Designing a minibinder against a DUF86 domain-containing protein

The target is a DUF86 domain-containing protein from Pseudomonadota.

Target sequence: MDEFPGDHAEQVKEIYARFGLAIYQAQCLEHGLVNALVMLDLIPNERHKVKSRAQWEGLVDYFMDSKFELTLGKLIKSLSAVAAVPDNLAQDLASALKLRNYLAHHYFRERSEMFVSATGRRKMFDELIEWCDQLSKADDELSFVVAPAAAAAGLTPELQEKLFKELLERAQNSS

Starting binder: SDDDKRKAILAMFAISSDGFSMGKLFKIIAKYLKNTDDGSDEADRLARALDLVYEFAREVLKALFD

All structures and binding outcomes here are computed predictions, and none is measured.

1. What do L25I and F26S do to the starting binder? Predicted affinity is essentially unchanged. In the binder's second helix, Phe26 lies against the target's Leu21, Tyr24 and Cys28. The smaller serine keeps only Tyr24 but adds a hydrogen bond to it, which may offset the lost nonpolar surface. Ile25 grazes target Phe164, where leucine has no steady contact. Neither mutation is kept.

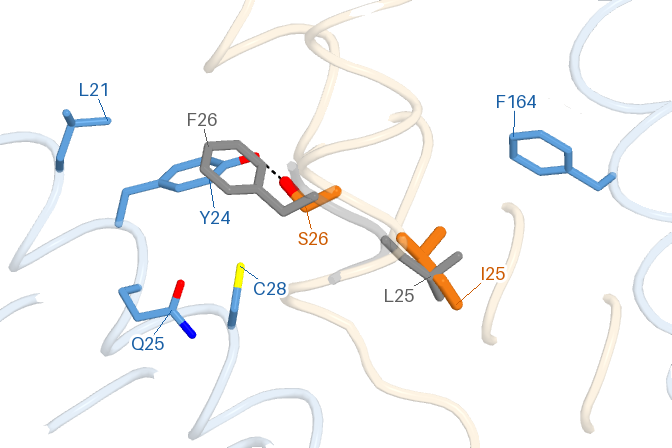
F26S and L25I near target Leu21, Tyr24, Cys28 and Phe164, with old side chains in gray, new ones in orange and target residues in blue. In every panel, a dashed line is a polar contact in that particular model; some don't hold up in repeat predictions, and the text doesn't count them.

2. How does the starting binder respond to G23A and E59S? The modelled interface holds level. Ala23 retains the glycine's backbone hydrogen bond to target Asp139 and adds contact with that residue and Ser136. In the third helix, Ser59 gives up the glutamate's salt bridge to target Arg170 and only brushes Leu163. The effects may cancel, or both may be small. The starting binder stays.

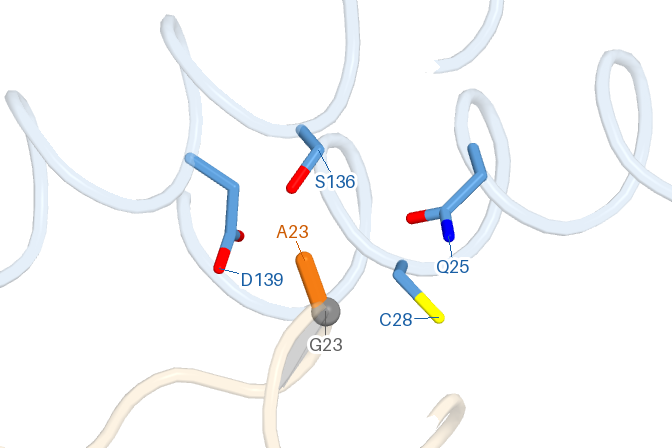
G23A beside target Ser136 and Asp139.

3. What happens with F26L and Y54P? The result is a large predicted loss, and both are dropped. Leu26 reaches only target Tyr24, while Pro54 touches target His31 as the tyrosine does. Since serine at 26 is tolerated in trial 1, proline is the likelier cause: it lacks a backbone NH and may distort the binder's third helix. The pairing leaves this unproven.

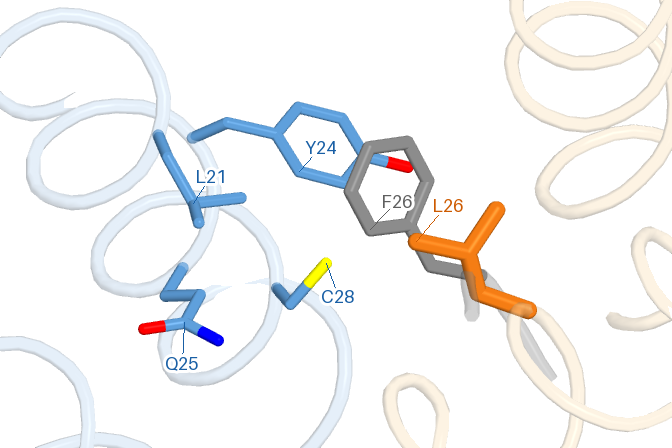
F26L with target Leu21, Tyr24 and Cys28.

4. How do D18Y and L61W affect the interface? They are predicted to weaken binding severely, leaving no reliable placement for the binder. In the starting design, loop residue Asp18 makes a backbone hydrogen bond with target Ser143, and Leu61 nestles among target Asn35, Val38, Met39 and Met64. Tryptophan may be too bulky for that enclosed site, though the tyrosine could also contribute. Neither is retained.

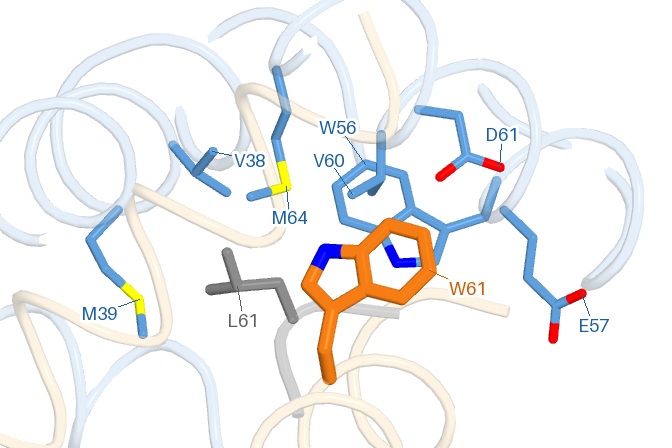
L61W laid onto the earlier design's pose, among target Val38, Met39, Trp56 and Met64.

5. What follows from I29N and L52Y? Predicted affinity is far lower, with no dependable model of the complex, so the starting binder remains. Binder Ile29 normally rests on target Phe164, and binder Leu52 on target Leu167 and Ala171. A polar amide and a larger ring could each be a poor match for this nonpolar face of a target helix.

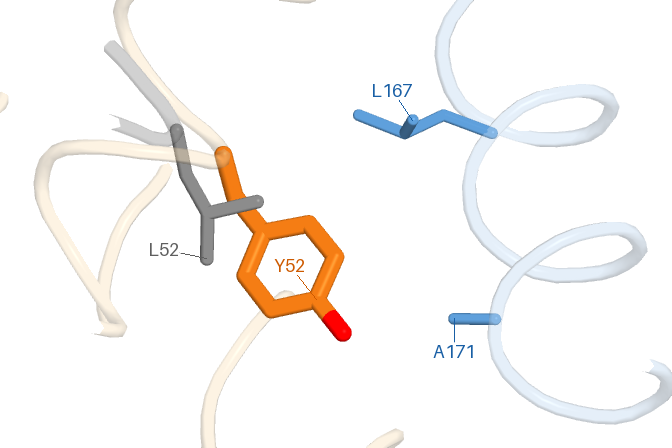
L52Y with target Leu167 and Ala171.

6. What comes of F13L and T36V? The modelled interface improves, and this becomes the best design so far. In the first helix, Phe13 contacts target Pro157 and Glu161. Leu13 keeps Glu161, which binder Met12 now also reaches. Position 36 has no steady target contact as either residue. Some binder contacts with target Asp139 and Asp140 disappear, so the contacts do not readily explain the gain, and neither mutation can be credited alone.

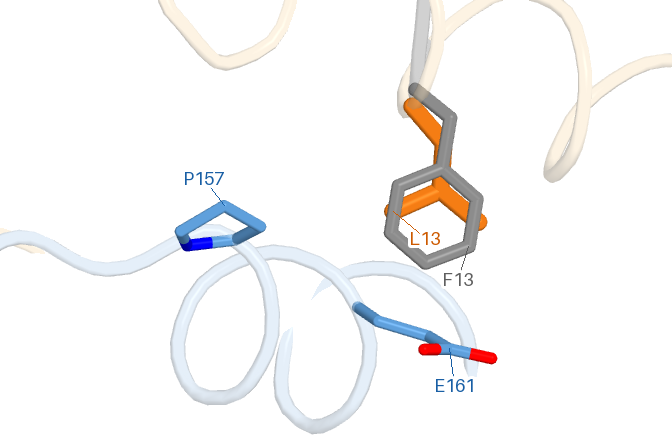
F13L beside target Pro157 and Glu161.

7. What do S21N and D66Q do on this new background? They bring a predicted gain and are carried forward with F13L and T36V. Loop residue Ser21 hydrogen-bonds to target Asp139, whereas the longer asparagine, able to both donate and accept, bonds to Asp140 and Ser143. At the binder's tip, Gln66 loses the aspartate's faint contact with target Arg47. Binder Leu25 also settles against target Phe164, while binder Lys24 loses a salt bridge to Asp140. The new hydrogen bonds plausibly help, but their effect is not isolated.

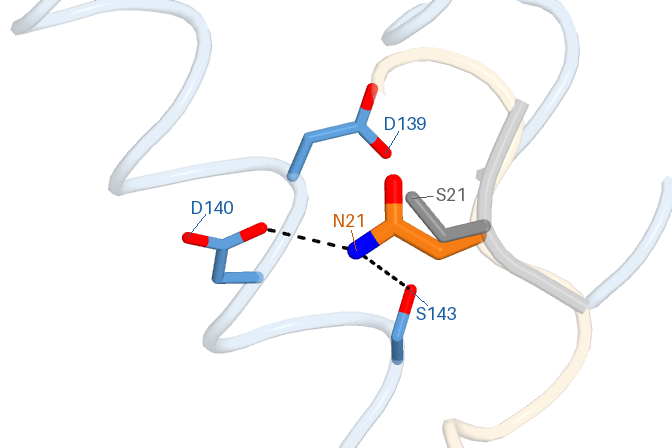
S21N with target Asp139, Asp140 and Ser143.

8. How do D2K and I29L compare with the best design so far? Predicted binding is about the same, and neither is adopted. Position 2 makes no steady target contact with either charge. Leu29 maintains the isoleucine's contact with target Phe164 and extends to Leu167, suggesting that either aliphatic side chain suits this patch.

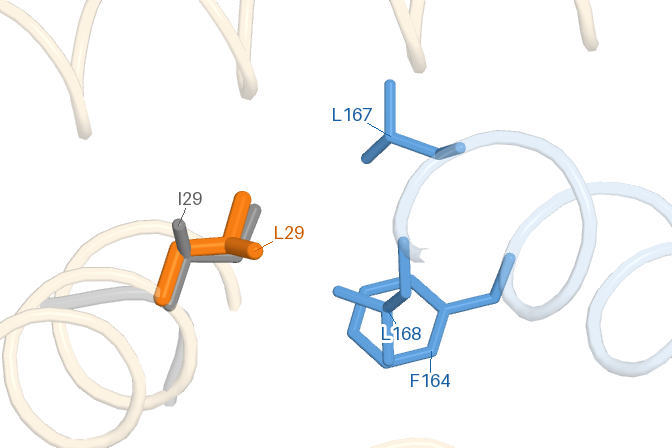
I29L near target Phe164, Leu167 and Leu168.

9. What is the effect of L25V and L52A? The modelled interface deteriorates sharply, and the pair is discarded. Val25 no longer reaches target Phe164. Ala52 barely meets target Leu167, whereas the leucine covers both Leu167 and Ala171. Several contacts from the binder's first helix also go. Shortening two side chains probably leaves this hydrophobic face poorly covered, though their shares are unknown.

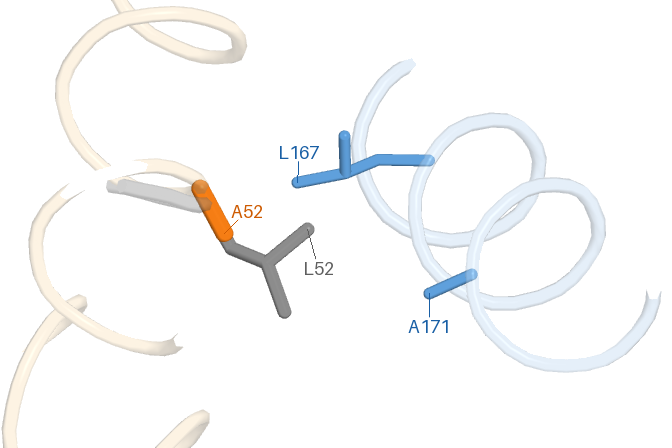
L52A with target Leu167 and Ala171.

10. What happens when D2K and G23A are combined? Predicted affinity is lower, so the best design so far stands. Lys2 again has no steady target contact. Ala23 touches target Asp139, but the glycine's backbone hydrogen bond to it is gone. That bond survives G23A in trial 2, so the methyl group may fit less well in the current background. Each mutation has appeared in a neutral pair, which evidently does not guarantee neutrality elsewhere.

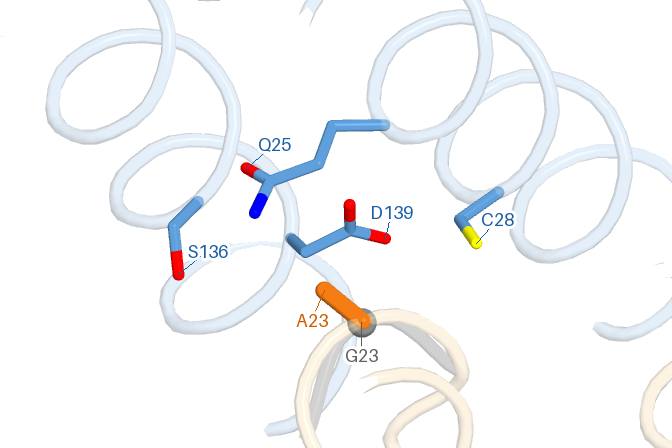
G23A near target Cys28, Ser136 and Asp139.

11. How does the design fare with A57Q and F65G? It suffers a large predicted loss, and neither is kept. Ala57 only skims target His31 and Asn35, while glutamine hydrogen-bonds to both and reaches Met64. Near the binder's end, Phe65 lies against target Val50, Ser52, Arg53 and Trp56. Glycine replaces these contacts with backbone hydrogen bonds to Arg47 and Ala153. Binder Lys5 also loses target Leu168, Glu169 and Gln172. The added polar bonds seem insufficient to replace a well-seated ring, although Gln57 could itself be disruptive.

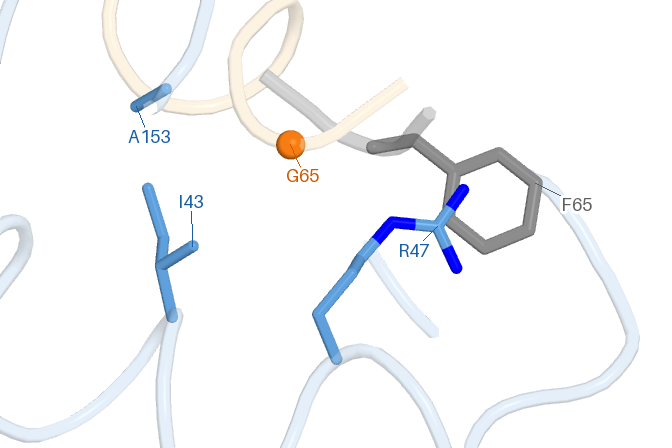
F65G, with the old binder laid onto the new pose, near target Ile43, Arg47 and Ala153.

12. What do F56W and K62F change? They are predicted to weaken binding and are set aside. Trp56 meets the same target residues as the phenylalanine: Gln160, Leu163, Phe164 and Leu167. Phe62 stays against target Glu57 and Val60 but cannot form the lysine's salt bridge to Asp61. Nearby, binder Arg58 loses its bridge to target Asp65. Poorer charge pairing along this acidic stretch is a reasonable explanation, though the larger ring at 56 may contribute.

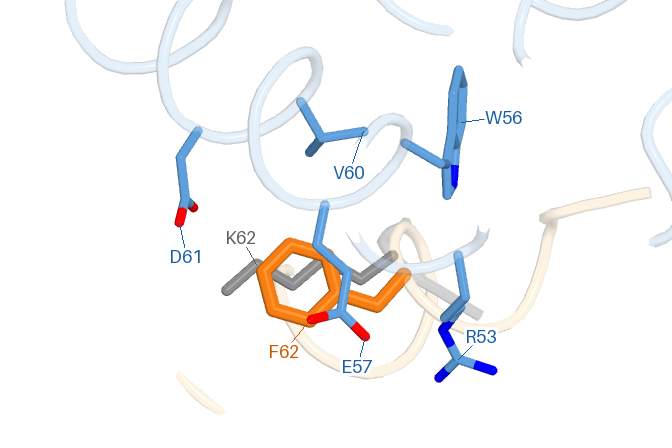
K62F beside target Trp56, Glu57, Val60 and Asp61.

13. What results from G19P and F65G? Predicted affinity falls steeply, and both are rejected. Loop residue Gly19 lightly touches target Ser143, Val146 and Ala147, while proline sits against Ala147 and Leu155. Gly65 has only fleeting contact with target Arg47 and Trp56, and binder Lys5 again loses its partners. A second large loss involving F65G points toward the missing ring, though proline may also strain the loop.

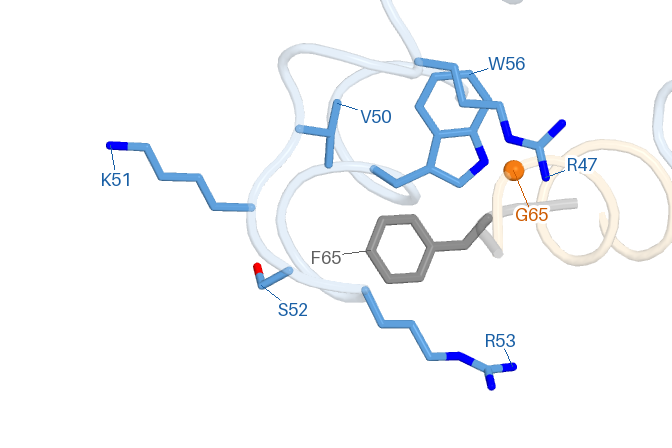
F65G with target Val50, Ser52, Arg53 and Trp56.

14. What about S16A and F56Y? There is no appreciable predicted change, so the best design so far stays. Ala16 preserves the serine's contact with target Pro157 and backbone hydrogen bond to Gln160, suggesting that the hydroxyl is dispensable. Tyr56 keeps the ring against target Leu163, Phe164 and Leu167 and adds a hydrogen bond to the backbone of Gln160, with no evident net benefit.

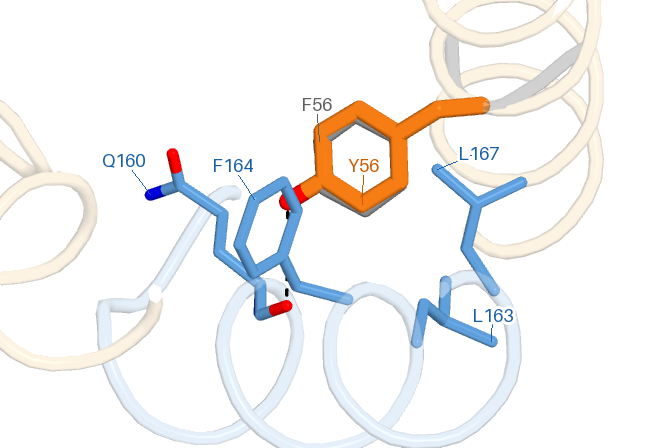
F56Y among target Gln160, Leu163, Phe164 and Leu167.

15. How do L25K and A57N affect binding? The modelled interface deteriorates greatly, and neither is carried forward. Lys25 trades the leucine's contact with target Phe164 for a hydrogen bond to Gln160. Asn57 bonds to target His31 and Asn35, which alanine hardly touches, and binder Lys5 loses its contacts. Polar groups must shed water to enter an interface, and these new bonds may not repay that cost.

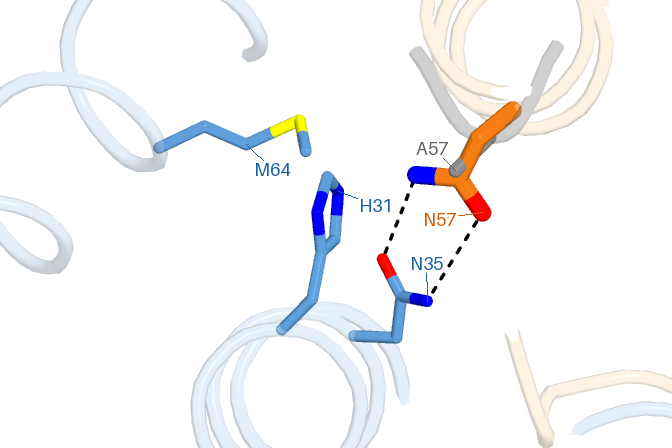
A57N near target His31, Asn35 and Met64.

16. What do M22H and L46K bring? The pair gives a large predicted loss and is dropped. His22 keeps the methionine's contacts with target Cys28 and His31 and adds a hydrogen bond to Asn35. In the third helix, Leu46 covers target Leu21 and Tyr24, whereas lysine makes no steady contact. Binder Lys5 loses its partners here too. A charged residue probably suits that nonpolar patch poorly, but the histidine cannot be cleared.

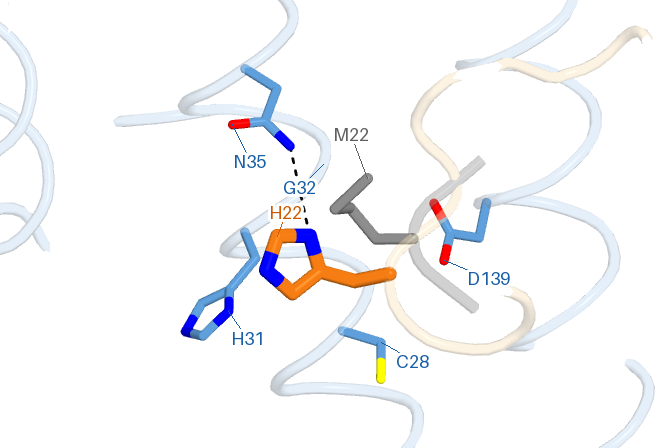
M22H with target Cys28, His31 and Asn35.

The best design overall comes from trial 7 and carries F13L, S21N, T36V and D66Q. Its predicted binding is far better than the starting binder's, and its interface is modelled with confidence.

Final binder: SDDDKRKAILAMLAISSDGFNMGKLFKIIAKYLKNVDDGSDEADRLARALDLVYEFAREVLKALFQ

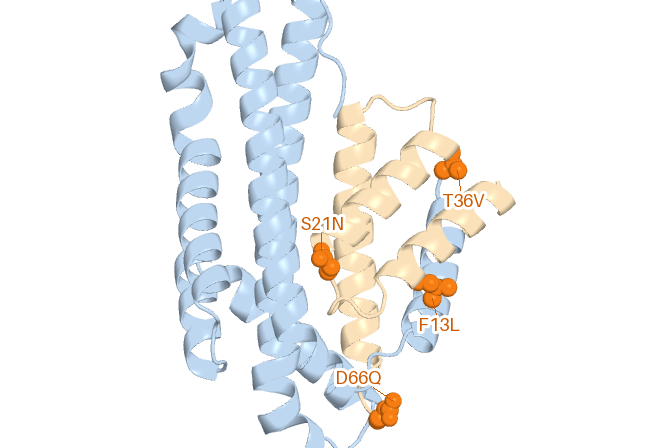
The final complex, with the target in pale blue, the binder in pale orange and side chains that differ from the start as orange spheres.

Because every trial pairs two mutations, preferences at single positions are inferences. The predictions favor broad nonpolar coverage of the target helix bearing Leu163, Phe164 and Leu167, with leucine at binder positions 25 and 52, isoleucine or leucine at 29, and phenylalanine or tyrosine at 56. They also favor keeping binder Leu46 against target Leu21 and Tyr24, Leu61 against Val38, Met39 and Met64, and Phe65 against Val50 and Trp56.

Among polar contacts, they favor binder Asn21 bonded to target Asp140 and Ser143, Gly23 beside Asp139, and positive side chains at 58 and 62 facing Asp61 and Asp65. Binder Lys5 pairs with target Glu169 in the best design, and its contacts vanish in several of the weakest models. Leu13 and Val36 are favored as a pair, for unclear reasons.

The predictions argue against proline within the third helix, tryptophan at 61, glycine at 65, a much smaller or larger residue at 52, and polar replacements at 25, 29, 46 or 57, even those that add hydrogen bonds.